An antibody Fv against a Dabb family protein

The starting design is an antibody Fv set against a Dabb family protein from Oscillospiraceae. All structures and binding outcomes here come from computer prediction, not experiment.

Target sequence: MIRHIVMWKLTDEAKNSNLQGFVADLQSKFKALIGLVDGLMEIELGLTYEASDYPLVLCCKFTSKEALEGYQVHPAHLAIKDCIKKNTSARIAADYEA

Starting design: VH: QVQLQESGPGLVAPSQSLSITCTVSGFSLTSRNVNWVRQPPGKGLEWLGMISFQGDTYYNSALKSRLSISKDNSKSQVFLKMNSLHTDDTARYYCARVDNGIALYWGQGTTLTVSS VL: DIVLTQSPASLSASVGETVTITCRASGNADNILAWYQQKQGKSPQLLVYYANNLADGVPSRFSGSGSGTQYSLKINSLQPDDFGSYYCQHVYFSIYTFGGGTKLEIK

Predicted structure:
Amino acid sequence: MIRHIVMWKLTDEAKNSNLQGFVADLQSKFKALIGLVDGLMEIELGLTYEASDYPLVLCCKFTSKEALEGYQVHPAHLAIKDCIKKNTSARIAADYEA
Amino acid sequence: QVQLQESGPGLVAPSQSLSITCTVSGFSLTSRNVNWVRQPPGKGLEWLGMISFQGDTYYNSALKSRLSISKDNSKSQVFLKMNSLHTDDTARYYCARVDNGIALYWGQGTTLTVSS
Amino acid sequence: DIVLTQSPASLSASVGETVTITCRASGNADNILAWYQQKQGKSPQLLVYYANNLADGVPSRFSGSGSGTQYSLKINSLQPDDFGSYYCQHVYFSIYTFGGGTKLEIK
């Protein structure tokens, strides 16, 4: 089992616009990857409930490293990545076996 | 070599139930999703449902009340059950392995005739 | 659910002609669109995946294109073996949809 955790800083523009609508739209798009991306077991996007430098958080669970690699290049994921890139200013990630 | 093979009853009377088995080889049912698709004579492909590698099931909304998909991972078998058959359910029934949302490997299909 | 509308429903063409089949999605398909060929009495076979990638062993005279809600399959220089039915397919929230099909017949 592989855990893929990603956290982003939001741009000031993203924080000061319709942030709830932006996050809800992304949550729906990430949820749609279940049953589409092979080996994707769980996926969840959220905002931290307390202030954070990295308030946008994605948590994924994959059956294997190969499944994670397939996810990273999948067209549906790449479309989401483009949207996130426009609204974020920094990214950190951790991949580990669980 | 990836293979899927459907087996079913061939001929069934209206109002009875259909049970079709898809036997797979060359891959594990714990690693790939499987679709069920049917095709009435002279007509197009109609998706029936999918069972995920985790065992979650998804169905065509128009048929959901009559369909049940299950699997036995250890036997490499996927099962399609359809209740309350009508003559309109006469079709060729396929199972297919799904790779990232694409039905890449198809079985040969098995024909079901619903007739009195 | 996303609905796929194929056109034309049928068409007749001669060997050597070029034909284009279209698939319109009721919402953005994000290039998650496949094309299948089905010859009489056979199982469907994948031709194109993710809108414009040819499956292994598919001749280069086949090509897929499109984005958003509009997708096309083009067959250059039709061969006798190309006659049959063609289907587009999309998946959204684990729900699969096929287009209604296009029957390609020899003229």
């Amino acid at each position: 089992m592989i855990r893929h955790i990603v956290m982003w800083k939001l741009t000031d523009e993203a924080k000061n616009s319709n942030l709830q609508g932006f996050v809800a739209d992304l949550q729906s798009k990430f949820k749609a990857l279940i049953g589409l991306v092979d080996g994707l077991m769980e996926i969840e996007l959220g905002l931290t409930y307390e202030a954070s430098d990295y308030p946008l958080v994605l948590c994924c669970k994959f059956t294997s490293k190969e499944a994670l690699e397939g996810y990273q290049v999948h067209p549906a994921h790449l479309a989401i990545k483009d949207c996130i890139k426009k609204n974020t200013s920094a990214r950190i990630a951790a991949d580990y076996e669980a | 070599q990836v293979q899927l093979q459907e087996s079913g009853p061939g001929l069934v009377a209206p109002s009875q139930s259909l049970s079709i088995t898809c036997t797979v080889s060359g891959f594990s049912l714990t690693s790939r999703n499987v679709n069920w698709v049917r095709q009435p004579p002279g007509k197009g492909l109609e998706w029936l449902g999918m069972i995920s590698f985790q065992g979650d099931t998804y169905y065509n909304s128009a048929l959901k009340s009559r369909l049940s998909i299950s699997k036995d991972n250890s036997k490499s078998q996927v099962f399609l059950k359809m209740n309350s058959l009508h003559t309109d359910d006469t079709a060729r029934y396929y199972c297919a392995r799904v790779d990232n949302g694409i039905a890449l490997y198809w079985g040969q299909g098995t024909t079901l005739t619903v007739s009195s | 659910d996303i609905v796929l509308t194929q056109s034309p429903a049928s068409l007749s063409a001669s060997v050597g002609e070029t034909v284009t089949i279209t698939c319109r999605a009721s919402g953005n398909a994000d290039n998650i669109l496949a094309w299948y060929q089905q010859k009489q009495g056979k199982s469907p076979q994948l031709l194109v995946y993710y809108a414009n990638n040819l499956a292994d062993g598919v001749p280069s005279r086949f090509s897929g294109s499109g984005s958003g809600t509009q997708y096309s399959l083009k067959i250059n220089s039709l061969q006798p073996d190309d006659f049959g039915s063609y289907y587009c397919q999309h998946v959204y929230f684990s729900i699969y949809t096929f287009g209604g099909g296009t029957k390609l017949e020899i003229k």

Numbering runs sequentially along each chain. Binder residues are marked heavy or light, and all others belong to the target.

The Fv straddles the target loop from Ile34 to Leu40. Heavy Arg32 forms a salt bridge with Asp38, heavy Asn100 hydrogen-bonds to that residue, and heavy Gly101 makes a backbone hydrogen bond with Leu36. Heavy Phe53 and heavy Gln54 cover Met41, while the light chain reaches the helices bearing Ala32 and Pro75. Each step alters the parent sequence, the best design up to that point.

Step 1. What happens with light Phe93Gly and light Ser94Asp? The phenylalanine rests against Lys31 and Ala32, and the serine hydrogen-bonds to the Ile34 backbone.

Result: The variant ranks lower, with no reliable placement on the target. Removing a ring while putting a negative charge near backbone carbonyls may be costly, but the two effects cannot be separated.

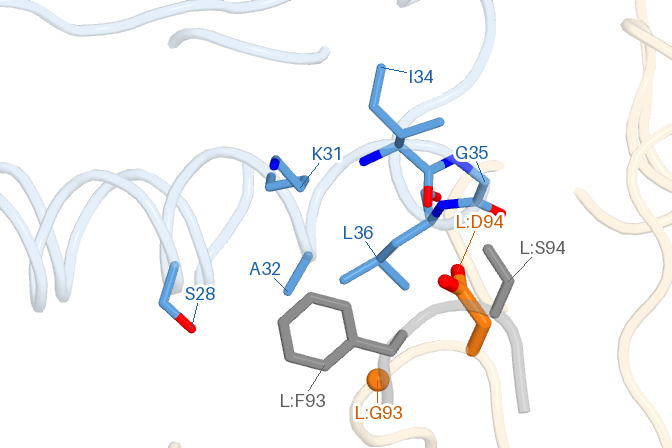
Light Phe93Gly and light Ser94Asp near Lys31, Ala32 and Ile34, with old side chains gray, new ones orange and target residues blue. The close-ups each come from a single predicted structure, whose polar contacts are dashed; the discussion ignores those that don't recur across predictions.

Step 2. How does light Tyr96Arg fare, replacing a tyrosine that only grazes Gly35?

Result: It is predicted to bind far worse, and its position becomes uncertain. Such a faint contact explains little, though a positive charge may be hard to accommodate where the two chains meet.

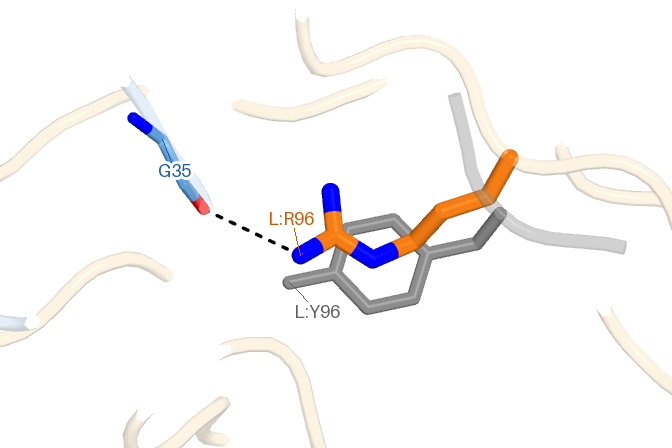
Light Tyr96Arg beside Gly35.

Step 3. What follows from heavy Met50Ala, heavy Phe53Thr and heavy Asn100Lys? The methionine skims Gly35, and the phenylalanine covers Gly39, Met41 and Thr63. The asparagine hydrogen-bonds with Asp38 and lies against His74.

Result: This combination ranks far lower and yields no trustworthy complex. It removes both a broad nonpolar surface and a hydrogen-bonding amide, and either loss could matter.

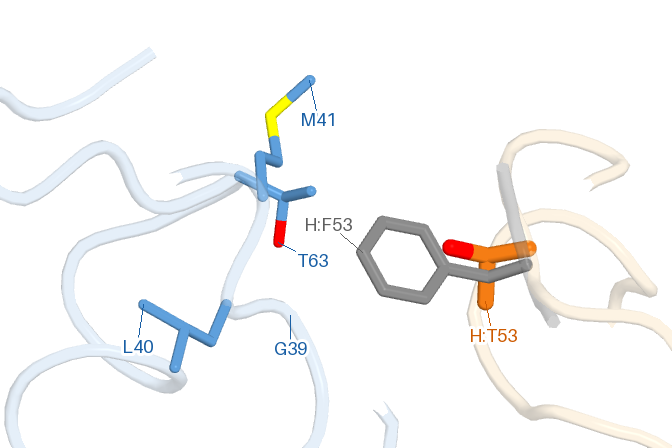
Heavy Phe53Thr laid onto the parent's pose, with Gly39, Met41 and Thr63.

Step 4. What do heavy Val98Asn and light Tyr50His do? The valine is at the fringe of Asp38, while the tyrosine hydrogen-bonds to His74 and leans on it and Pro75.

Result: The pair is predicted to bind better and becomes the parent sequence. Heavy Asn98 brushes Gly35 and Asp38, and light His50 keeps only the Pro75 contact. Elsewhere, heavy Met50 settles against Gly35, light Asp30 meets Ala79, and the heavy Asn100 backbone hydrogen-bonds to His74. The gain may come from this resettling, with neither substitution isolated as its cause.

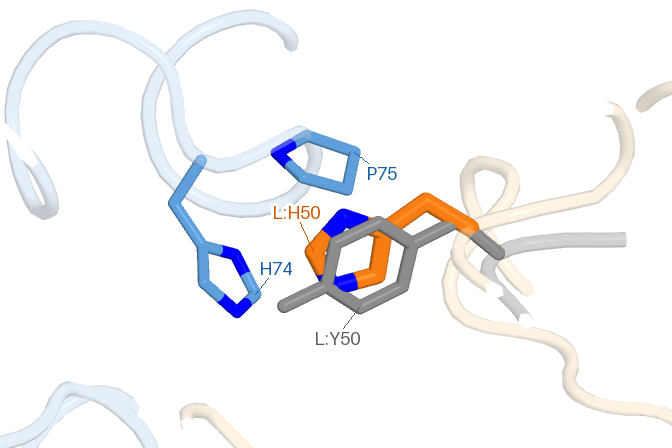
Light Tyr50His next to His74 and Pro75.

Step 5. How do light His50Tyr, light Val91Thr and light Phe93Gly work together? The histidine sits against Pro75, the valine against Leu36, and the phenylalanine now against Ser28 and Ala32.

Result: The design ranks higher, and all three are carried forward. Light Tyr50 and light Thr91 keep their predecessors' partners, while light Gly93 only just reaches Ala32. Less bulk may help the loop fit the helix, though credit is shared. Light Phe93Gly also appeared in step 1, so its companions evidently matter.

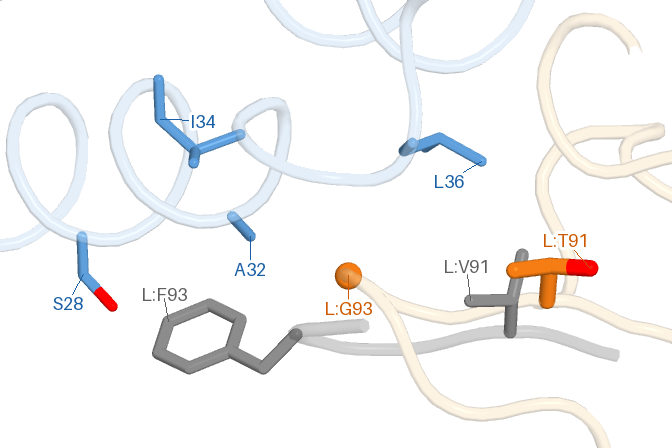
Light Phe93Gly and light Val91Thr near Ser28, Ala32 and Leu36.

Step 6. What is the effect of heavy Phe53Glu, light Thr91Ala and light Ser94Leu? The phenylalanine spans Gly39, Leu40, Met41 and Thr63, and the threonine contacts Leu36. The serine lies against Gly35 and hydrogen-bonds to the Ile34 backbone.

Result: Predicted binding is far worse. Heavy Glu53 hardly reaches Gly39, light Ala91 hardly reaches Leu36, and light Leu94 keeps Gly35 without the hydrogen bond. Heavy Gln54 also lets go of Met41, and heavy Met50 of Gly35. A carboxylate is probably a poor cover for the largely nonpolar Met41 patch, although all three changes may contribute.

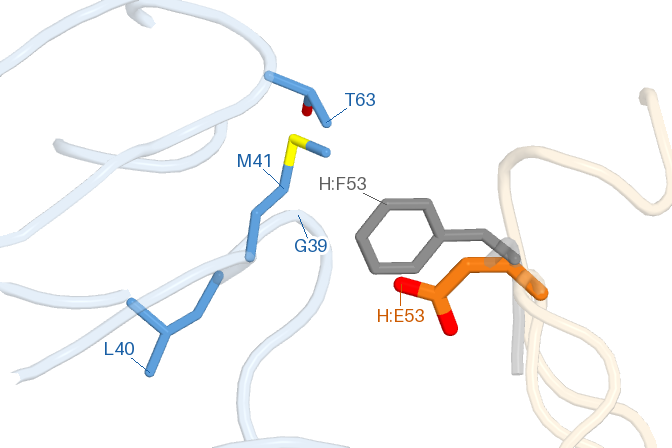
Heavy Phe53Glu facing Gly39, Leu40, Met41 and Thr63.

Step 7. What about light Tyr50Thr, where the tyrosine lies against Pro75?

Result: It ranks lower. Threonine still touches Pro75, but light Ile32 loses His74. Aromatic rings stack well on proline, and a short branched side chain probably supports this corner less well.

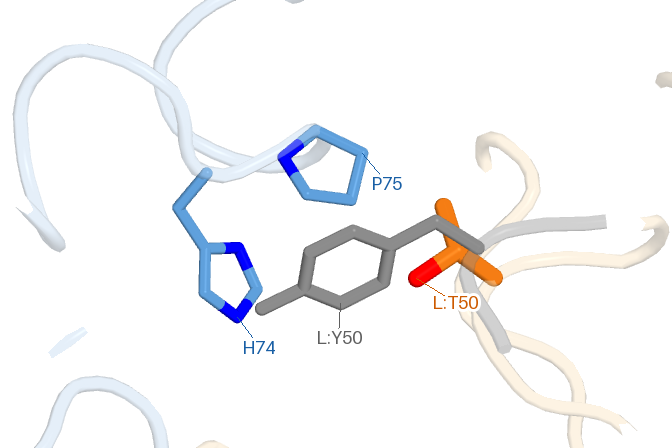
Light Tyr50Thr by His74 and Pro75.

Step 8. What comes of heavy Asn98Val with light Asp30Pro? The asparagine skirts Gly35, Leu36 and Asp38, and the aspartate rests on Ala79.

Result: The ranking is about the same, and the parent sequence stays. Light Pro30 contacts Ala76 instead, heavy Val98 grazes only Asp38, and heavy Met50 loses Gly35. Either both positions have some latitude or the effects cancel.

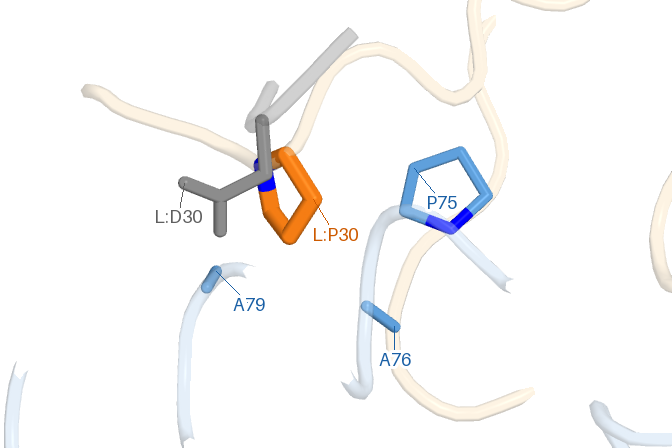
Light Asp30Pro alongside Pro75, Ala76 and Ala79.

Step 9. How does the design respond to heavy Gln54Asp, heavy Asp99Gly and light Tyr92Arg? The glutamine touches Met41 and hydrogen-bonds to its backbone, the aspartate sits near the like-charged Asp38, and the tyrosine meets Ala32.

Result: It is predicted to bind far worse, without a dependable pose. Any relief of charge repulsion may be outweighed by losing the glutamine's hydrogen-bond donor or the tyrosine's ring, and glycine could also loosen the loop.

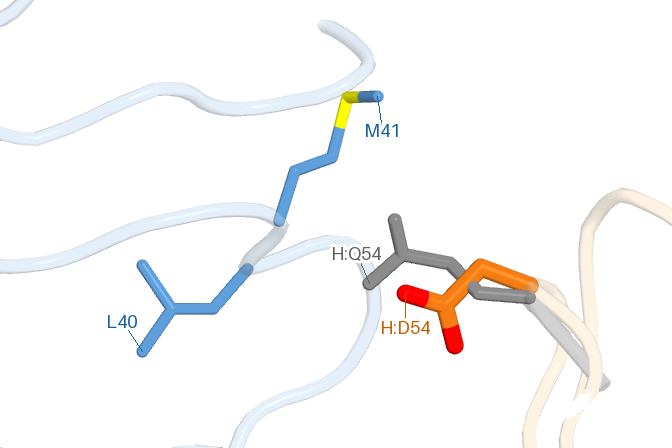
Heavy Gln54Asp laid onto the parent's pose, near Leu40 and Met41.

Step 10. What happens on combining heavy Asn98Asp, light Tyr50Met and light Ser94Leu? The asparagine borders Gly35, Leu36 and Asp38, and the tyrosine contacts Pro75. The serine touches Gly35 and bonds to the Ile34 backbone.

Result: The variant ranks far lower and cannot be placed with confidence. Another acid near Asp38, a missing ring at Pro75 and extra bulk at Gly35 are all plausible causes.

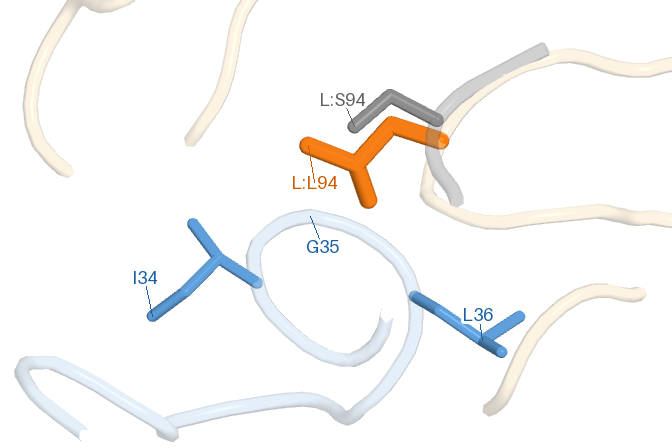
Light Ser94Leu laid onto the parent's pose, with Ile34, Gly35 and Leu36.

Step 11. How do heavy Tyr58Gln, heavy Gly101Ser and light Gly93Asn fare? The tyrosine grazes Ile34, heavy Gly101 bonds backbone to backbone with Leu36, and light Gly93 skims Ala32.

Result: The prediction is for far worse binding, with no settled arrangement. Side chains at the two glycine positions may obstruct a close approach, though the lost tyrosine could matter too.

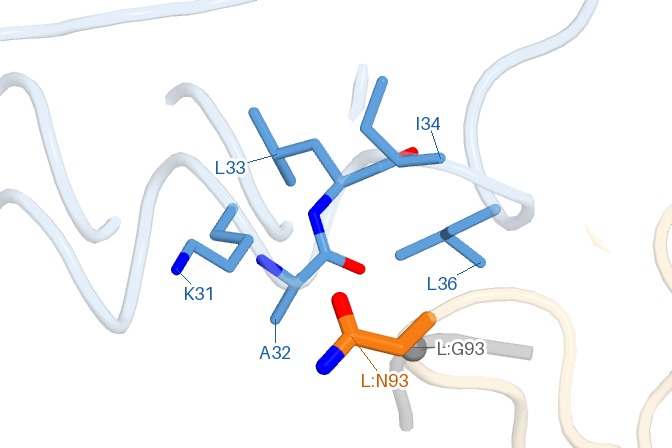
Light Gly93Asn laid onto the parent's pose, near Ala32, Ile34 and Leu36.

Step 12. What does light Ser94Gly do, given that the serine contacts Gly35 and hydrogen-bonds to the Ile34 backbone?

Result: It ranks higher and becomes the parent sequence. The glycine gives up the hydrogen bond and only brushes Ala32 and Gly35, but heavy Tyr58 now lies against Gly35. Room or flexibility here seems worth more than that bond, consistent with the lower ranks of variants carrying aspartate or leucine.

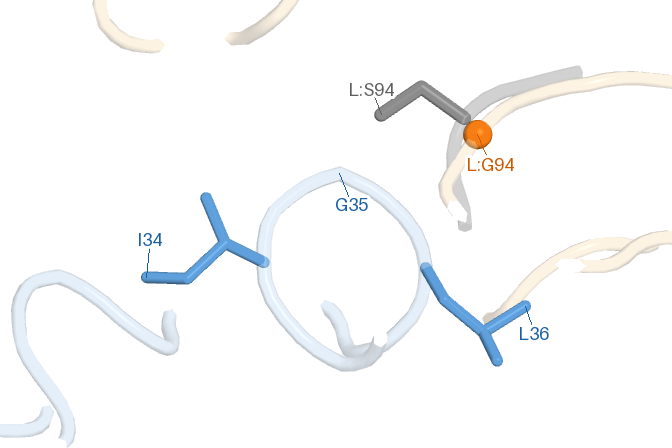
Light Ser94Gly beside Ile34, Gly35 and Leu36.

Step 13. What about heavy Leu104Ala, at a position with no lasting target contact?

Result: Predicted binding is essentially unchanged, and the substitution is not kept. Alanine makes no steady contact either, suggesting that this side chain matters little to the interface.

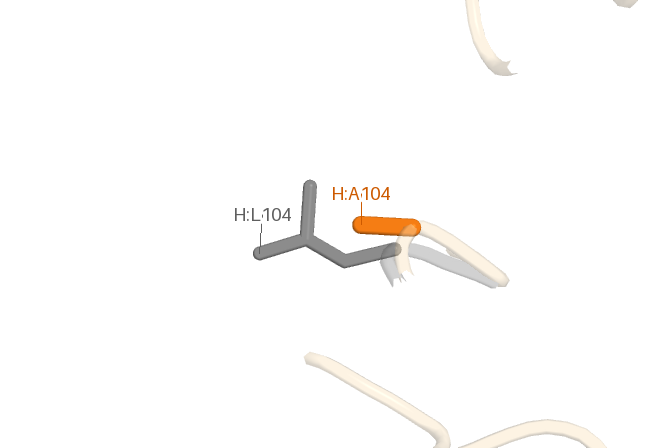
Heavy Leu104Ala, with no target residue close enough to be drawn.

Step 14. What follows from heavy Tyr58Ser, where the ring now rests on Gly35?

Result: The design ranks far lower. Serine loses touch with the target and heavy Met50 also leaves Gly35, a loss that a new hydrogen bond from heavy Asn98 to Asp38 does not offset. Glycine leaves the target backbone exposed, and a flat ring probably covers it in a way serine cannot.

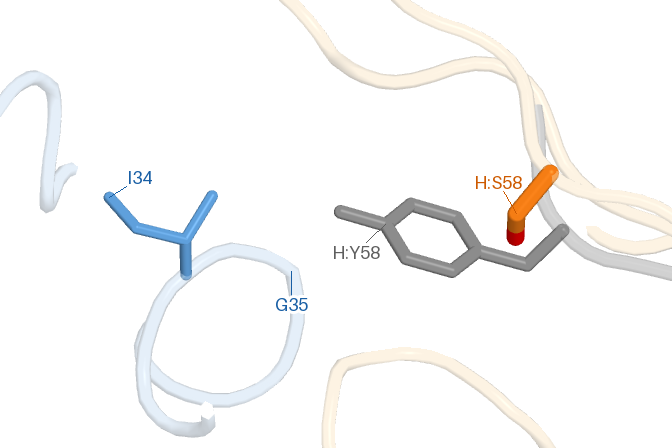
Heavy Tyr58Ser near Ile34 and Gly35.

Step 15. How do heavy Phe53Leu, light Tyr92Arg and light Gly93Asp behave together? The phenylalanine covers Gly39, Leu40, Met41 and Thr63, the tyrosine contacts Ala32, and the glycine grazes Ala32 and Ile34.

Result: This variant is predicted to bind far worse, and no convincing pose emerges. Leucine may cover too little, or two charges may suit the nonpolar Ala32 poorly.

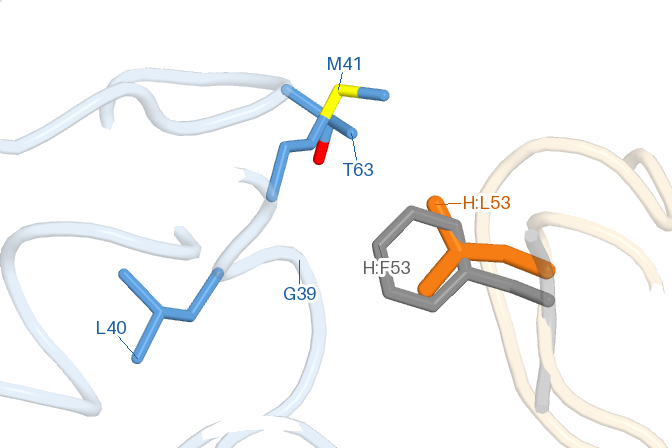
Heavy Phe53Leu against Gly39, Leu40, Met41 and Thr63.

Step 16. What is the effect of heavy Asn98Tyr, replacing an amide in faint contact with Gly35 and Asp38?

Result: It ranks lower. The tyrosine only skims Asp38. Light Tyr50 gains a hydrogen bond to His74, but heavy Tyr58 loses Gly35 and light Ile32 loses His74 and Pro75. The large ring probably shifts the Fv where the smaller asparagine and valine fit.

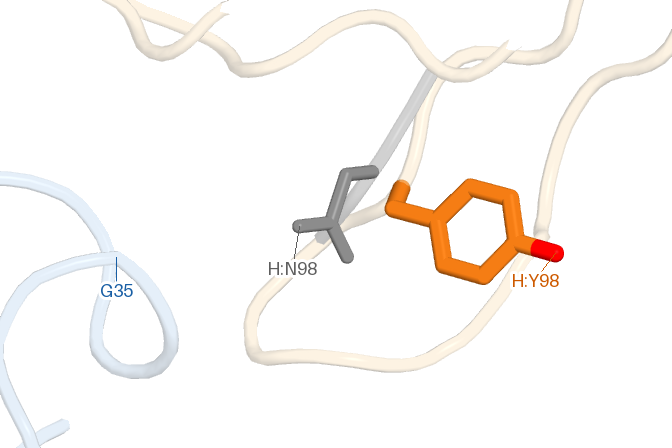
Heavy Asn98Tyr near Gly35.

Step 17. What does light Gly93Leu do, where the glycine just reaches Ala32 and Ile34?

Result: Binding is predicted to be far worse. Leucine presses on Ala32, but heavy Tyr58 parts from Gly35, light Asp30 from Ala79 and light Ile32 from His74. Like the original phenylalanine, it makes a local contact, but its bulk apparently prevents the closer fit that glycine allows.

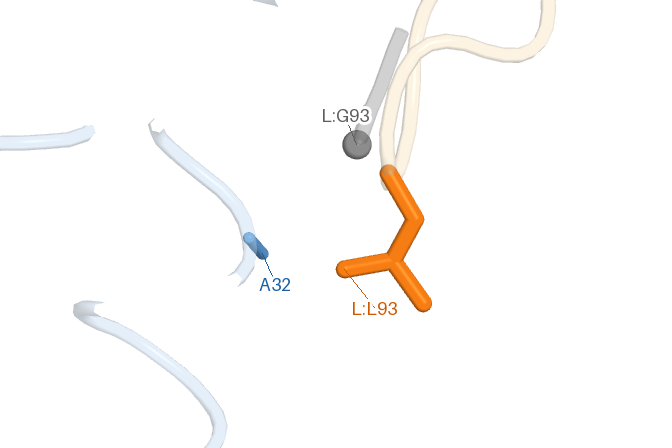
Light Gly93Leu next to Ala32.

Step 18. How does light Asn31Gly fare with light Gly93Pro? The asparagine brushes Pro75, and the glycine Ala32 and Ile34.

Result: The pair ranks lower. Light Gly31 still brushes Pro75 and light Pro93 sits against Ala32, but heavy Asn33 and heavy Gln54 lose their hydrogen bonds to the Gly35 and Met41 backbones. Proline may constrain the loop unhelpfully, though its effect is not isolated.

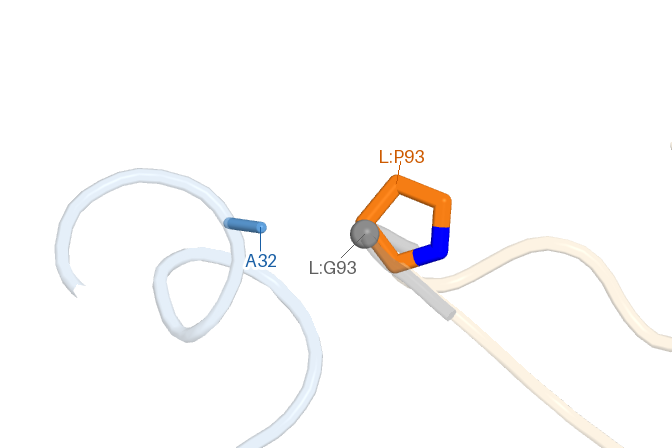
Light Gly93Pro next to Ala32.

The best design overall comes from step 12 and carries heavy Val98Asn with light Val91Thr, Phe93Gly and Ser94Gly. It ranks far higher than the start, and its predicted interface is moderately confident.

Final design: VH: QVQLQESGPGLVAPSQSLSITCTVSGFSLTSRNVNWVRQPPGKGLEWLGMISFQGDTYYNSALKSRLSISKDNSKSQVFLKMNSLHTDDTARYYCARNDNGIALYWGQGTTLTVSS VL: DIVLTQSPASLSASVGETVTITCRASGNADNILAWYQQKQGKSPQLLVYYANNLADGVPSRFSGSGSGTQYSLKINSLQPDDFGSYYCQHTYGGIYTFGGGTKLEIK

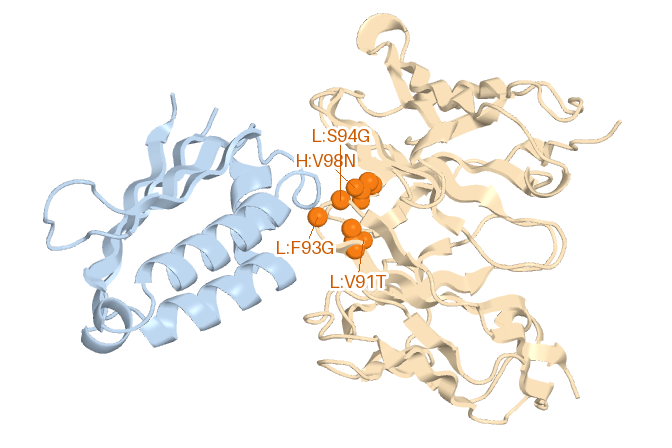
The final complex, with the target pale blue, the binder pale orange and side chains that differ from the start as orange spheres.

What does this target want from a binder? The predictions favor a close fit around its Ile34 to Leu40 loop, flanked by aromatic rings. Single substitutions support heavy Tyr58 over Gly35, light Tyr50 against Pro75, and glycines at light positions 93 and 94. Heavy position 98 appears to prefer a modest, neutral side chain.

The modelled interface also relies on heavy Phe53 and heavy Gln54 at Met41, light Thr91 at Leu36 and light Tyr92 at Ala32. Polar anchoring comes from heavy Arg32 and heavy Asn100 at Asp38, heavy Asn33 at Gly35, and heavy Gly101 at Leu36. None of these was changed alone, so their individual worth is less certain.

The predictions argue against shrinking the rings at heavy 58 and light 50, adding bulk at light 93 or heavy 98, and placing arginine at light 96. Every variant that introduced a charged residue ranked lower, although most carried other substitutions too. An added contact or hydrogen bond appears useful only if the rest of the Fv stays seated.